# Editing a nanobody against UPF0235 protein EKK54_05490

The target, UPF0235 protein EKK54_05490 from Pseudomonadota: MVNDKFQLKSANELIVELYVQPGAKVSQVIGCHGERLKIKISSPPVDGKANQEVIDFFAKLFDIARRDVELISGEKSRNKRVLLRGDAQVFMDTLQKLIA

The starting nanobody (numbered sequentially, not by an antibody scheme): EVQLQASGGGFVQPGGSLRLSCAASGYTSYVPSVGWFRQAPGKEREFVSAISGVITGRTYYADSVKGRFTISRDNSKNTVYLQMNSLRAEDTATYYCAPLGVSGNPSSAEDYAYWGQGTQVTVSS

Predicted structure:
Amino acid sequence: MVNDKFQLKSANELIVELYVQPGAKVSQVIGCHGERLKIKISSPPVDGKANQEVIDFFAKLFDIARRDVELISGEKSRNKRVLLRGDAQVFMDTLQKLIA
Amino acid sequence: EVQLQASGGGFVQPGGSLRLSCAASGYTSYVPSVGWFRQAPGKEREFVSAISGVITGRTYYADSVKGRFTISRDNSKNTVYLQMNSLRAEDTATYYCAPLGVSGNPSSAEDYAYWGQGTQVTVSS
Repeated sequence: MVNDKFQLKSANELIVELYVQPGAKVSQVIGCHGERLKIKISSPPVDGKANQEVIDFFAKLFDIARRDVELISGEKSRNKRVLLRGDAQVFMDTLQKLIA
Repeated sequence: EVQLQASGGGFVQPGGSLRLSCAASGYTSYVPSVGWFRQAPGKEREFVSAISGVITGRTYYADSVKGRFTISRDNSKNTVYLQMNSLRAEDTATYYCAPLGVSGNPSSAEDYAYWGQGTQVTVSS
């Protein structure tokens, strides 16, 4: 079935639907929250820092440049969408294994 | 909060080998970076090794263990391993693993969180 958490926009672009929970000491993938990938992030409750931490998290997770991670919606919401640029199938396969 | 647990310690002769494992007990959560530190009684906690990233896996080593220790990650088991070869008496310590914050310095203990119980490594004749 089509996976609502992960959308292959192209061979080089993956969209990931996120549920983001701030306030953790260390950022981590937790599993799923409904149709979204659930992550905890380490950020104080300060404007903009949660979004920056999400970008940094995926950049570090996949060892890609920060410019290759784009927050495309949900700037002020726990429900966020990010675009990952690179080998989209590898990104999707990796994330699916992490939450299996 | 989930703590990573170190295991696989034991007694070994100088020149011997051990492999330590670092995994969450009974619950899986995934962090991009994991580090190993060690501490002998009465001494400061000392950086040993760290790994970050899931595809390429950048690795970091203290000078004292370079060439002897190898850190690796098995993503299918969500486990980080520390292979310790050519062990010496000075490697005797309790070994701890912990997750590293996204902006953290791999060699800086204060940038790690959720220190669990360690595993004892004793290198002795």

All structures and binding outcomes here were computed by a model, not measured.

## 1. G53P+Y114W

The G53P+Y114W mutant ranked lower than the starting design, which was kept. Binder G53, in CDR2, had grazed target K60 and L61, while Y114, in CDR3, had rested against target K25 and V26. The mutant could not be placed reliably, so neither the rigid proline nor the larger ring could be singled out.

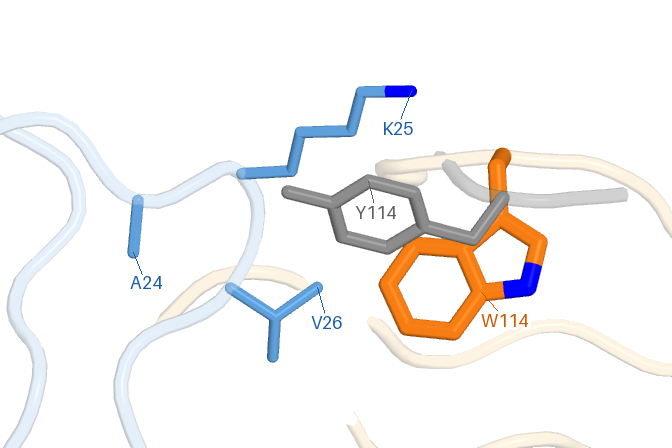
Y114W beside target A24, K25 and V26, with the old side chain gray, the new one orange and target residues blue. Here and below, any dashes link polar atoms that lie close in one sampled model; a bond that most other predictions lack is treated as absent in the text.

## 2. S103K

S103K came out ahead in the prediction and became the best design so far. The CDR3 serine had lacked a consistent partner, whereas lysine reached target D56 on a helix and formed a salt bridge. That charge pair probably explained the gain, which came despite the binder losing hydrogen bonds from T56 to target D63 and from V102 to target K60.

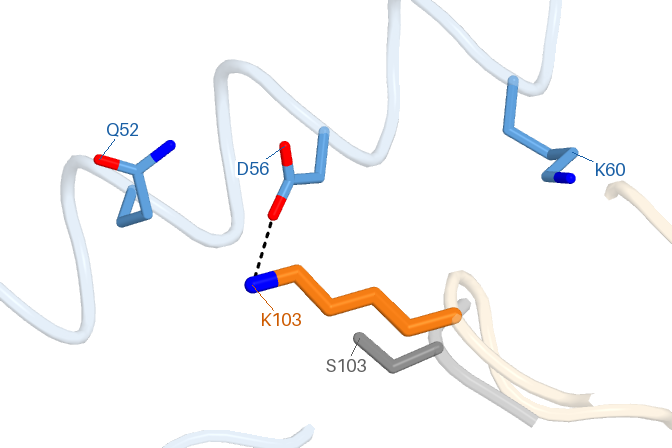
S103K with target Q52, D56 and K60.

## 3. Y30H+V54M

Y30H+V54M was predicted to bind much more weakly and was dropped. Binder Y30, in CDR1, had formed a backbone hydrogen bond with target V29 and leaned on L98. Binder V54, in CDR2, had both touched target L61 and bonded to its backbone. The mutant's placement was uncertain, but a more polar ring or a longer, flexible side chain may have fitted these nonpolar sites poorly.

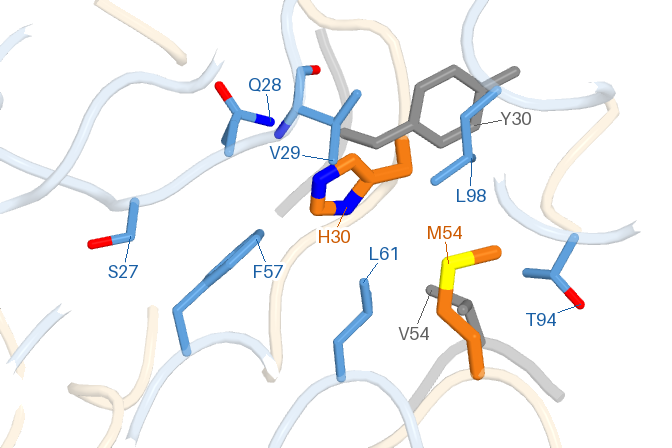
Y30H+V54M near target V29, L61, T94 and L98.

## 4. Y30F+S33A

Y30F+S33A ranked higher and was carried forward. Phenylalanine kept the backbone bond to target V29 and lay against both L61 and L98, where the preceding design's tyrosine had engaged only L98. Removing the hydroxyl plausibly suited these leucines. Also in CDR1, alanine gave up the faint contact of S33 with target K60, although the edits' separate contributions were unresolved.

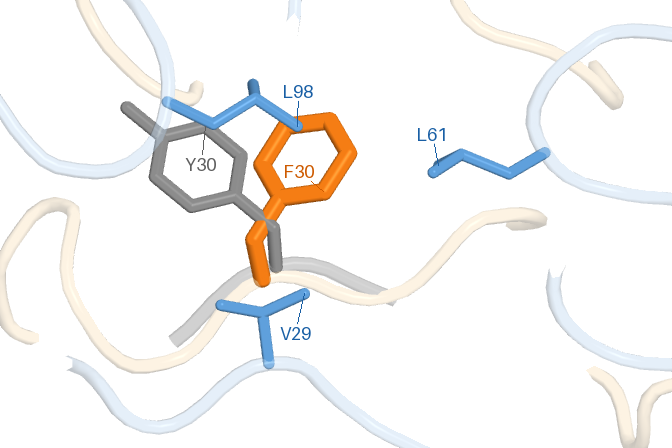
Y30F with target V29, L61 and L98.

## 5. S52R+R58K

The CDR2 mutant S52R+R58K came out behind in the prediction and was set aside. Replacing the small S52 with arginine put a positive charge close to target K60, likely causing repulsion. Binder R58 had formed a salt bridge with target D63, but the shorter lysine made no lasting contact despite carrying the same charge.

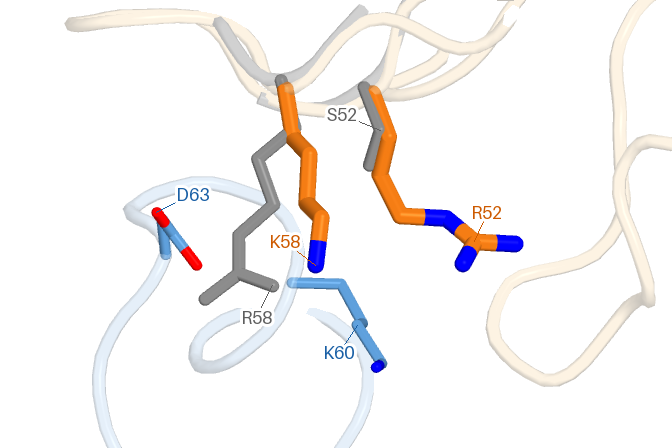
S52R+R58K with target K60 and D63.

## 6. F30Y+S52R

F30Y+S52R ranked far lower than the best design so far. Tyrosine retained the backbone bond to target V29 and the contact with L98 but lost L61. Binder R52 again sat near the like charge of target K60. Both observations agreed with the earlier mutants, and neither edit was kept.

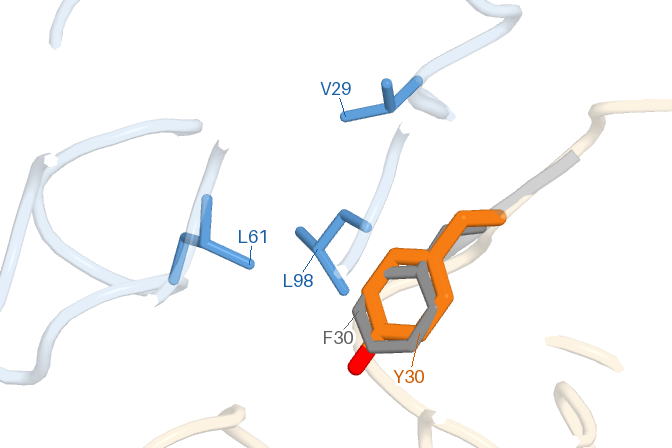
F30Y with target V29, L61 and L98.

## 7. V102P+K103Y

Predicted binding was much weaker for V102P+K103Y, which was discarded. In CDR3, V102 had nestled against target D56 and F57, and K103 had paired with D56. No dependable complex emerged for the mutant. Neutral tyrosine could not have preserved the salt bridge, and proline may have constrained the loop unfavorably.

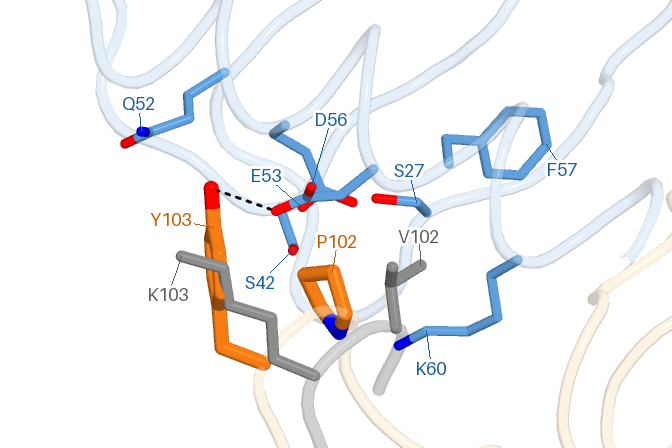
V102P+K103Y near target E53, D56, F57 and K60.

## 8. G53Y+V54I

G53Y+V54I fell far behind in the prediction and was not retained. Tyrosine pressed against target K60 and D63, while isoleucine kept valine's contacts with target L61, F62 and T94 and added L98. These additions did not explain the decline. Binder R58 did lose its close fit against D63, so a bulky ring in place of glycine may have crowded this part of CDR2.

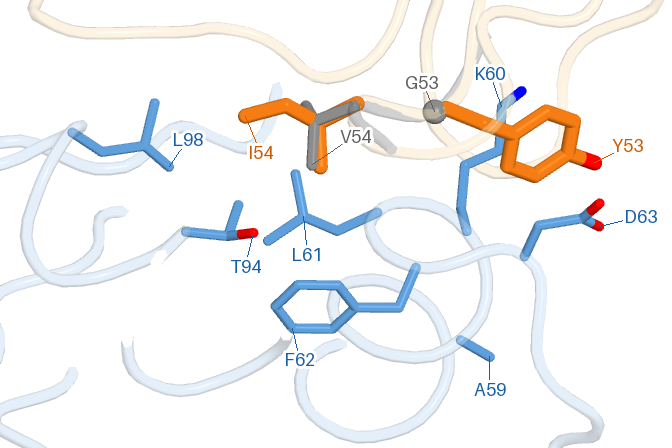
G53Y+V54I with target K60, L61, F62, D63, T94 and L98.

## 9. V102R+Y114R

V102R+Y114R ranked much lower, leaving the best design so far unchanged. Binder V102 had contacted target D56 and F57, and Y114 had covered target K25 and V26 while hydrogen bonding to the K25 backbone. The mutant's binding mode was unclear. Long, charged arginines were probably poor substitutes beside nonpolar F57 and positive K25.

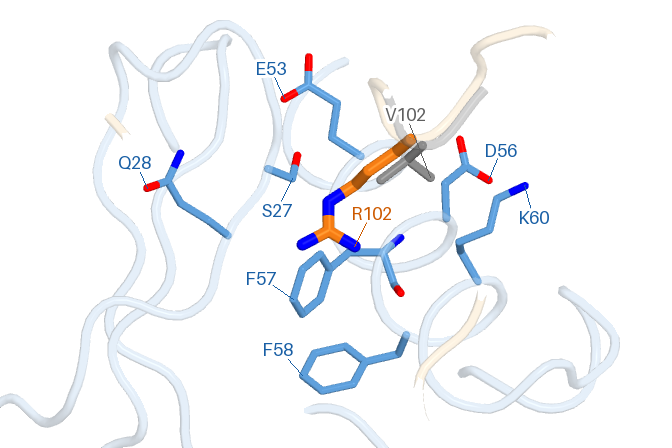
V102R, laid onto the earlier design's pose, near target E53, D56, F57 and K60.

## 10. V102P+K103R

The V102P+K103R mutant was predicted to bind far more weakly and was dropped. Arginine preserved the salt bridge to target D56. Proline kept valine's contacts with target D56 and F57, added E53 and K60, and made a backbone hydrogen bond to K60. The contacts offered no explanation, although proline's recurrence in a low-ranking mutant suggested a cost in loop conformation.

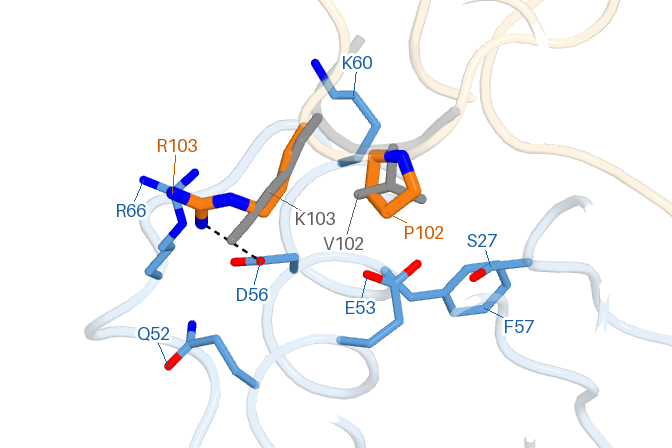
V102P+K103R with target E53, D56, F57, K60 and R66.

## 11. S52D+P99F

S52D+P99F came out far behind in the prediction and was not kept. Binder S52 had only brushed target K60, and P99, in CDR3, had sat against target V26. Aspartate could in principle complement K60, but the model found no reliable arrangement to show it. Exchanging a compact, rigid proline for a large ring may have masked any benefit.

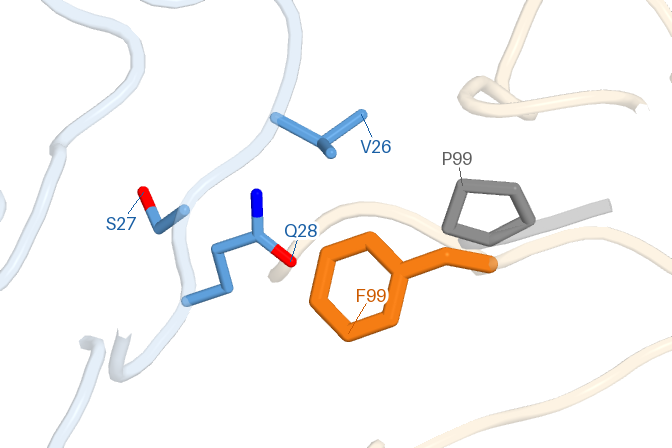
P99F near target V26, S27 and Q28.

## 12. F30E+A113K

F30E+A113K ranked far lower and was abandoned. Binder F30 had lain against target L61 and L98, and A113, in CDR3, against target K25. The mutant had no trustworthy placement, but both edits looked chemically unfavorable: one offered an acid to two leucines, and the other offered a lysine to a lysine.

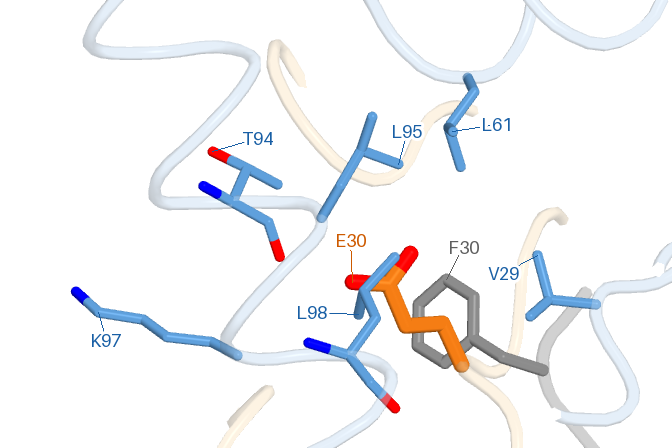
F30E, laid onto the earlier design's pose, near target V29, L61, L95 and L98.

## 13. Y27A+K103R

Y27A+K103R was predicted to bind more tightly and became the best design so far. Neither tyrosine nor alanine at CDR1 position 27 consistently met the target, but neighboring binder T28 gained a hydrogen bond to the backbone of target I30. Arginine kept the D56 salt bridge and fitted more closely against that residue, despite nearing the target's positive R66. Either edit could have helped, and the result pointed to proline as the likelier problem in mutant 10.

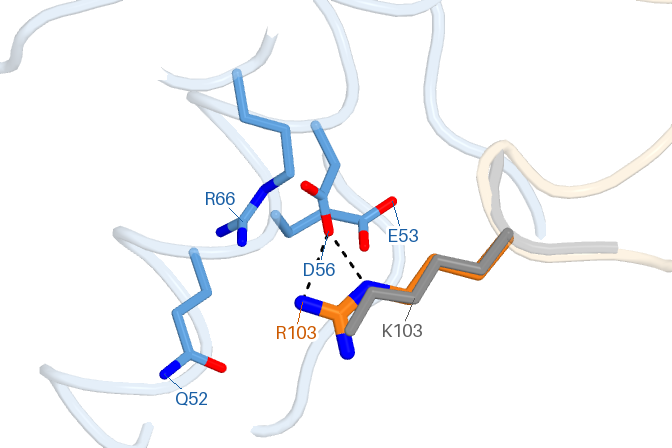
K103R with target Q52, E53, D56 and R66.

## 14. V31G+R103K

V31G+R103K ranked much lower and was set aside. In CDR1, glycine lost valine's contact with target V26 and only skimmed S27, Q28, F57 and L61. Lysine still paired with target D56, though less snugly than arginine. Binder F30 lost its backbone bond to target V29 and its contacts with L61 and L98, a loss that probably outweighed new contacts from binder S29 and N75.

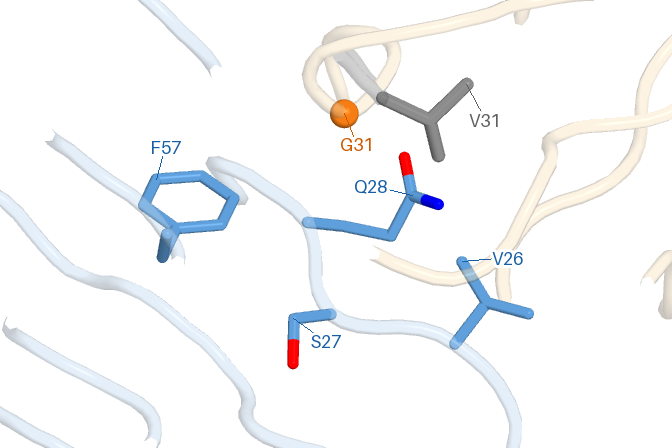
V31G with target V26, S27, Q28 and F57.

## 15. V31G+A33S

V31G+A33S came out ahead in the prediction and was carried forward. Glycine again gave up target V26, and the restored serine lightly touched target K60. This time binder F30 held its place and added contacts with target V29 and L95, while binder S29 gained target I30 as T28 lost its bond there. Glycine's flexibility may have let CDR1 settle differently, but the contrast with mutant 14 suggested that any benefit depended on S33, R103 or both.

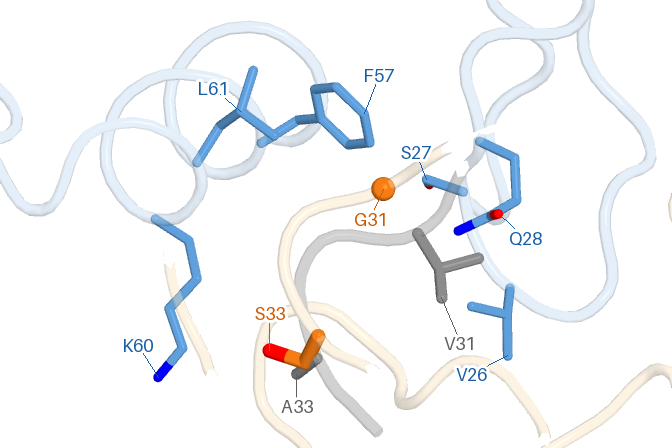
V31G+A33S with target V26, Q28, F57, K60 and L61.

## 16. P32I+R58K

Binding was predicted to be much weaker with P32I+R58K, and neither edit was retained. Binder P32 had fitted against target F57, K60 and L61, whereas isoleucine merely grazed V26, S27 and Q28. Nearby F30 lost its backbone bond to target V29, suggesting that proline had helped to shape CDR1. Binder K58 touched target D63 but did not reproduce arginine's salt bridge.

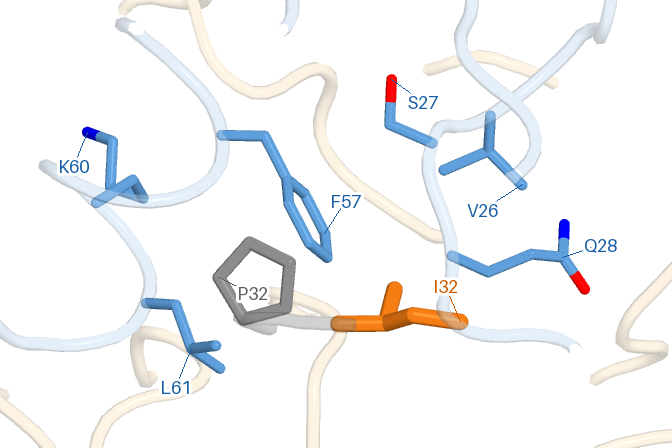
P32I with target V26, S27, Q28, F57, K60 and L61.

## 17. Y114E

Y114E ranked about level with the best design so far and did not replace it. Tyrosine's contacts with target K25 and V26, including its hydrogen bond, gave way to a salt bridge with K25. Binder Y112 gained a backbone hydrogen bond to K25, while P99 and A113 lost their contacts with this target loop. The polar gains apparently balanced the lost packing.

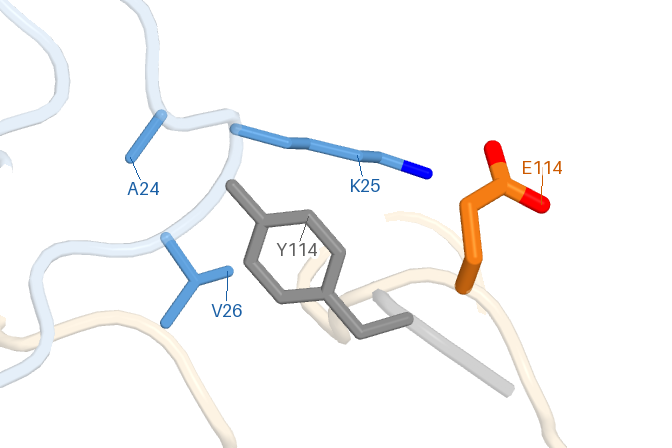
Y114E with target A24, K25 and V26.

## 18. F30Q+R103Q

F30Q+R103Q finished far behind in the prediction and was discarded. Binder F30 had been surrounded by target V29, L61, L95, L98 and I99, and R103 had formed salt bridges with target E53 and D56. The mutant could not be positioned with confidence. Polar, neutral glutamine presumably replaced neither the hydrophobic ring nor the positive charge.

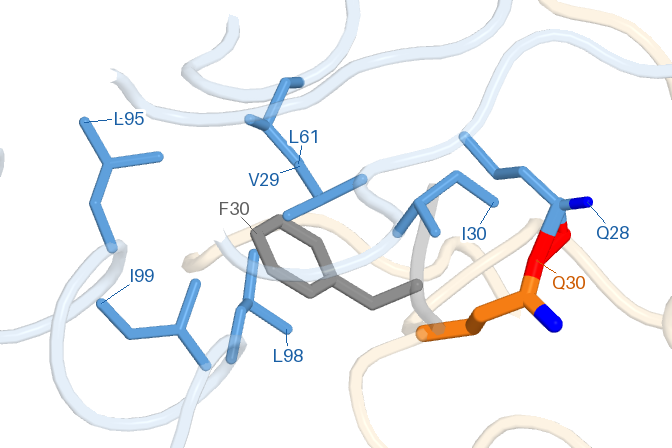
F30Q near target V29, L61, L95, L98 and I99.

## What the predictions favored

The best design overall was mutant 15: EVQLQASGGGFVQPGGSLRLSCAASGATSFGPSVGWFRQAPGKEREFVSAISGVITGRTYYADSVKGRFTISRDNSKNTVYLQMNSLRAEDTATYYCAPLGVRGNPSSAEDYAYWGQGTQVTVSS

It differed from the start by Y27A+Y30F+V31G+S103R, ranked far higher, and had a confidently modelled interface.

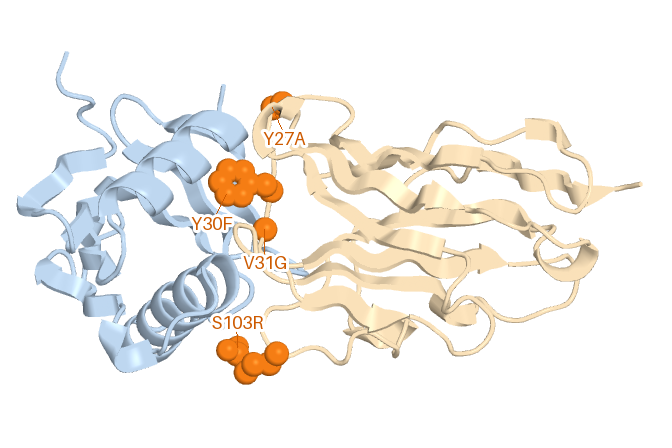
The whole final complex, with the target pale blue, the binder pale orange and side chains that differ from the start as orange spheres.

The predictions favored a hydrophobic core bordered by charge pairs. At binder position 30, phenylalanine suited the nonpolar patch of target V29, L61, L95, L98 and I99, with its backbone bonded to V29. Rigid P32 met target F57, K60 and L61. The binder's branched, nonpolar V54 and I55 extended the core across target F62, V90 and F91, and V102 covered F57.

Around this core, the predictions favored a positive side chain at binder position 103, with arginine reaching target E53 and D56, and arginine at 58 for target D63. Position 114 accepted either tyrosine or glutamate beside target K25. Glycine at 31 was favored only together with S33 and R103.

Most disfavored edits came in pairs, so individual blame remained uncertain. The predictions nevertheless argued against polar or charged side chains at binder position 30, positive charges facing target K25 or K60, bulk at binder positions 53 and 99, proline at 102, and replacing P32. Added contacts alone did not ensure tighter predicted binding, and both mutants seen to lose the backbone bond to target V29 ranked far lower.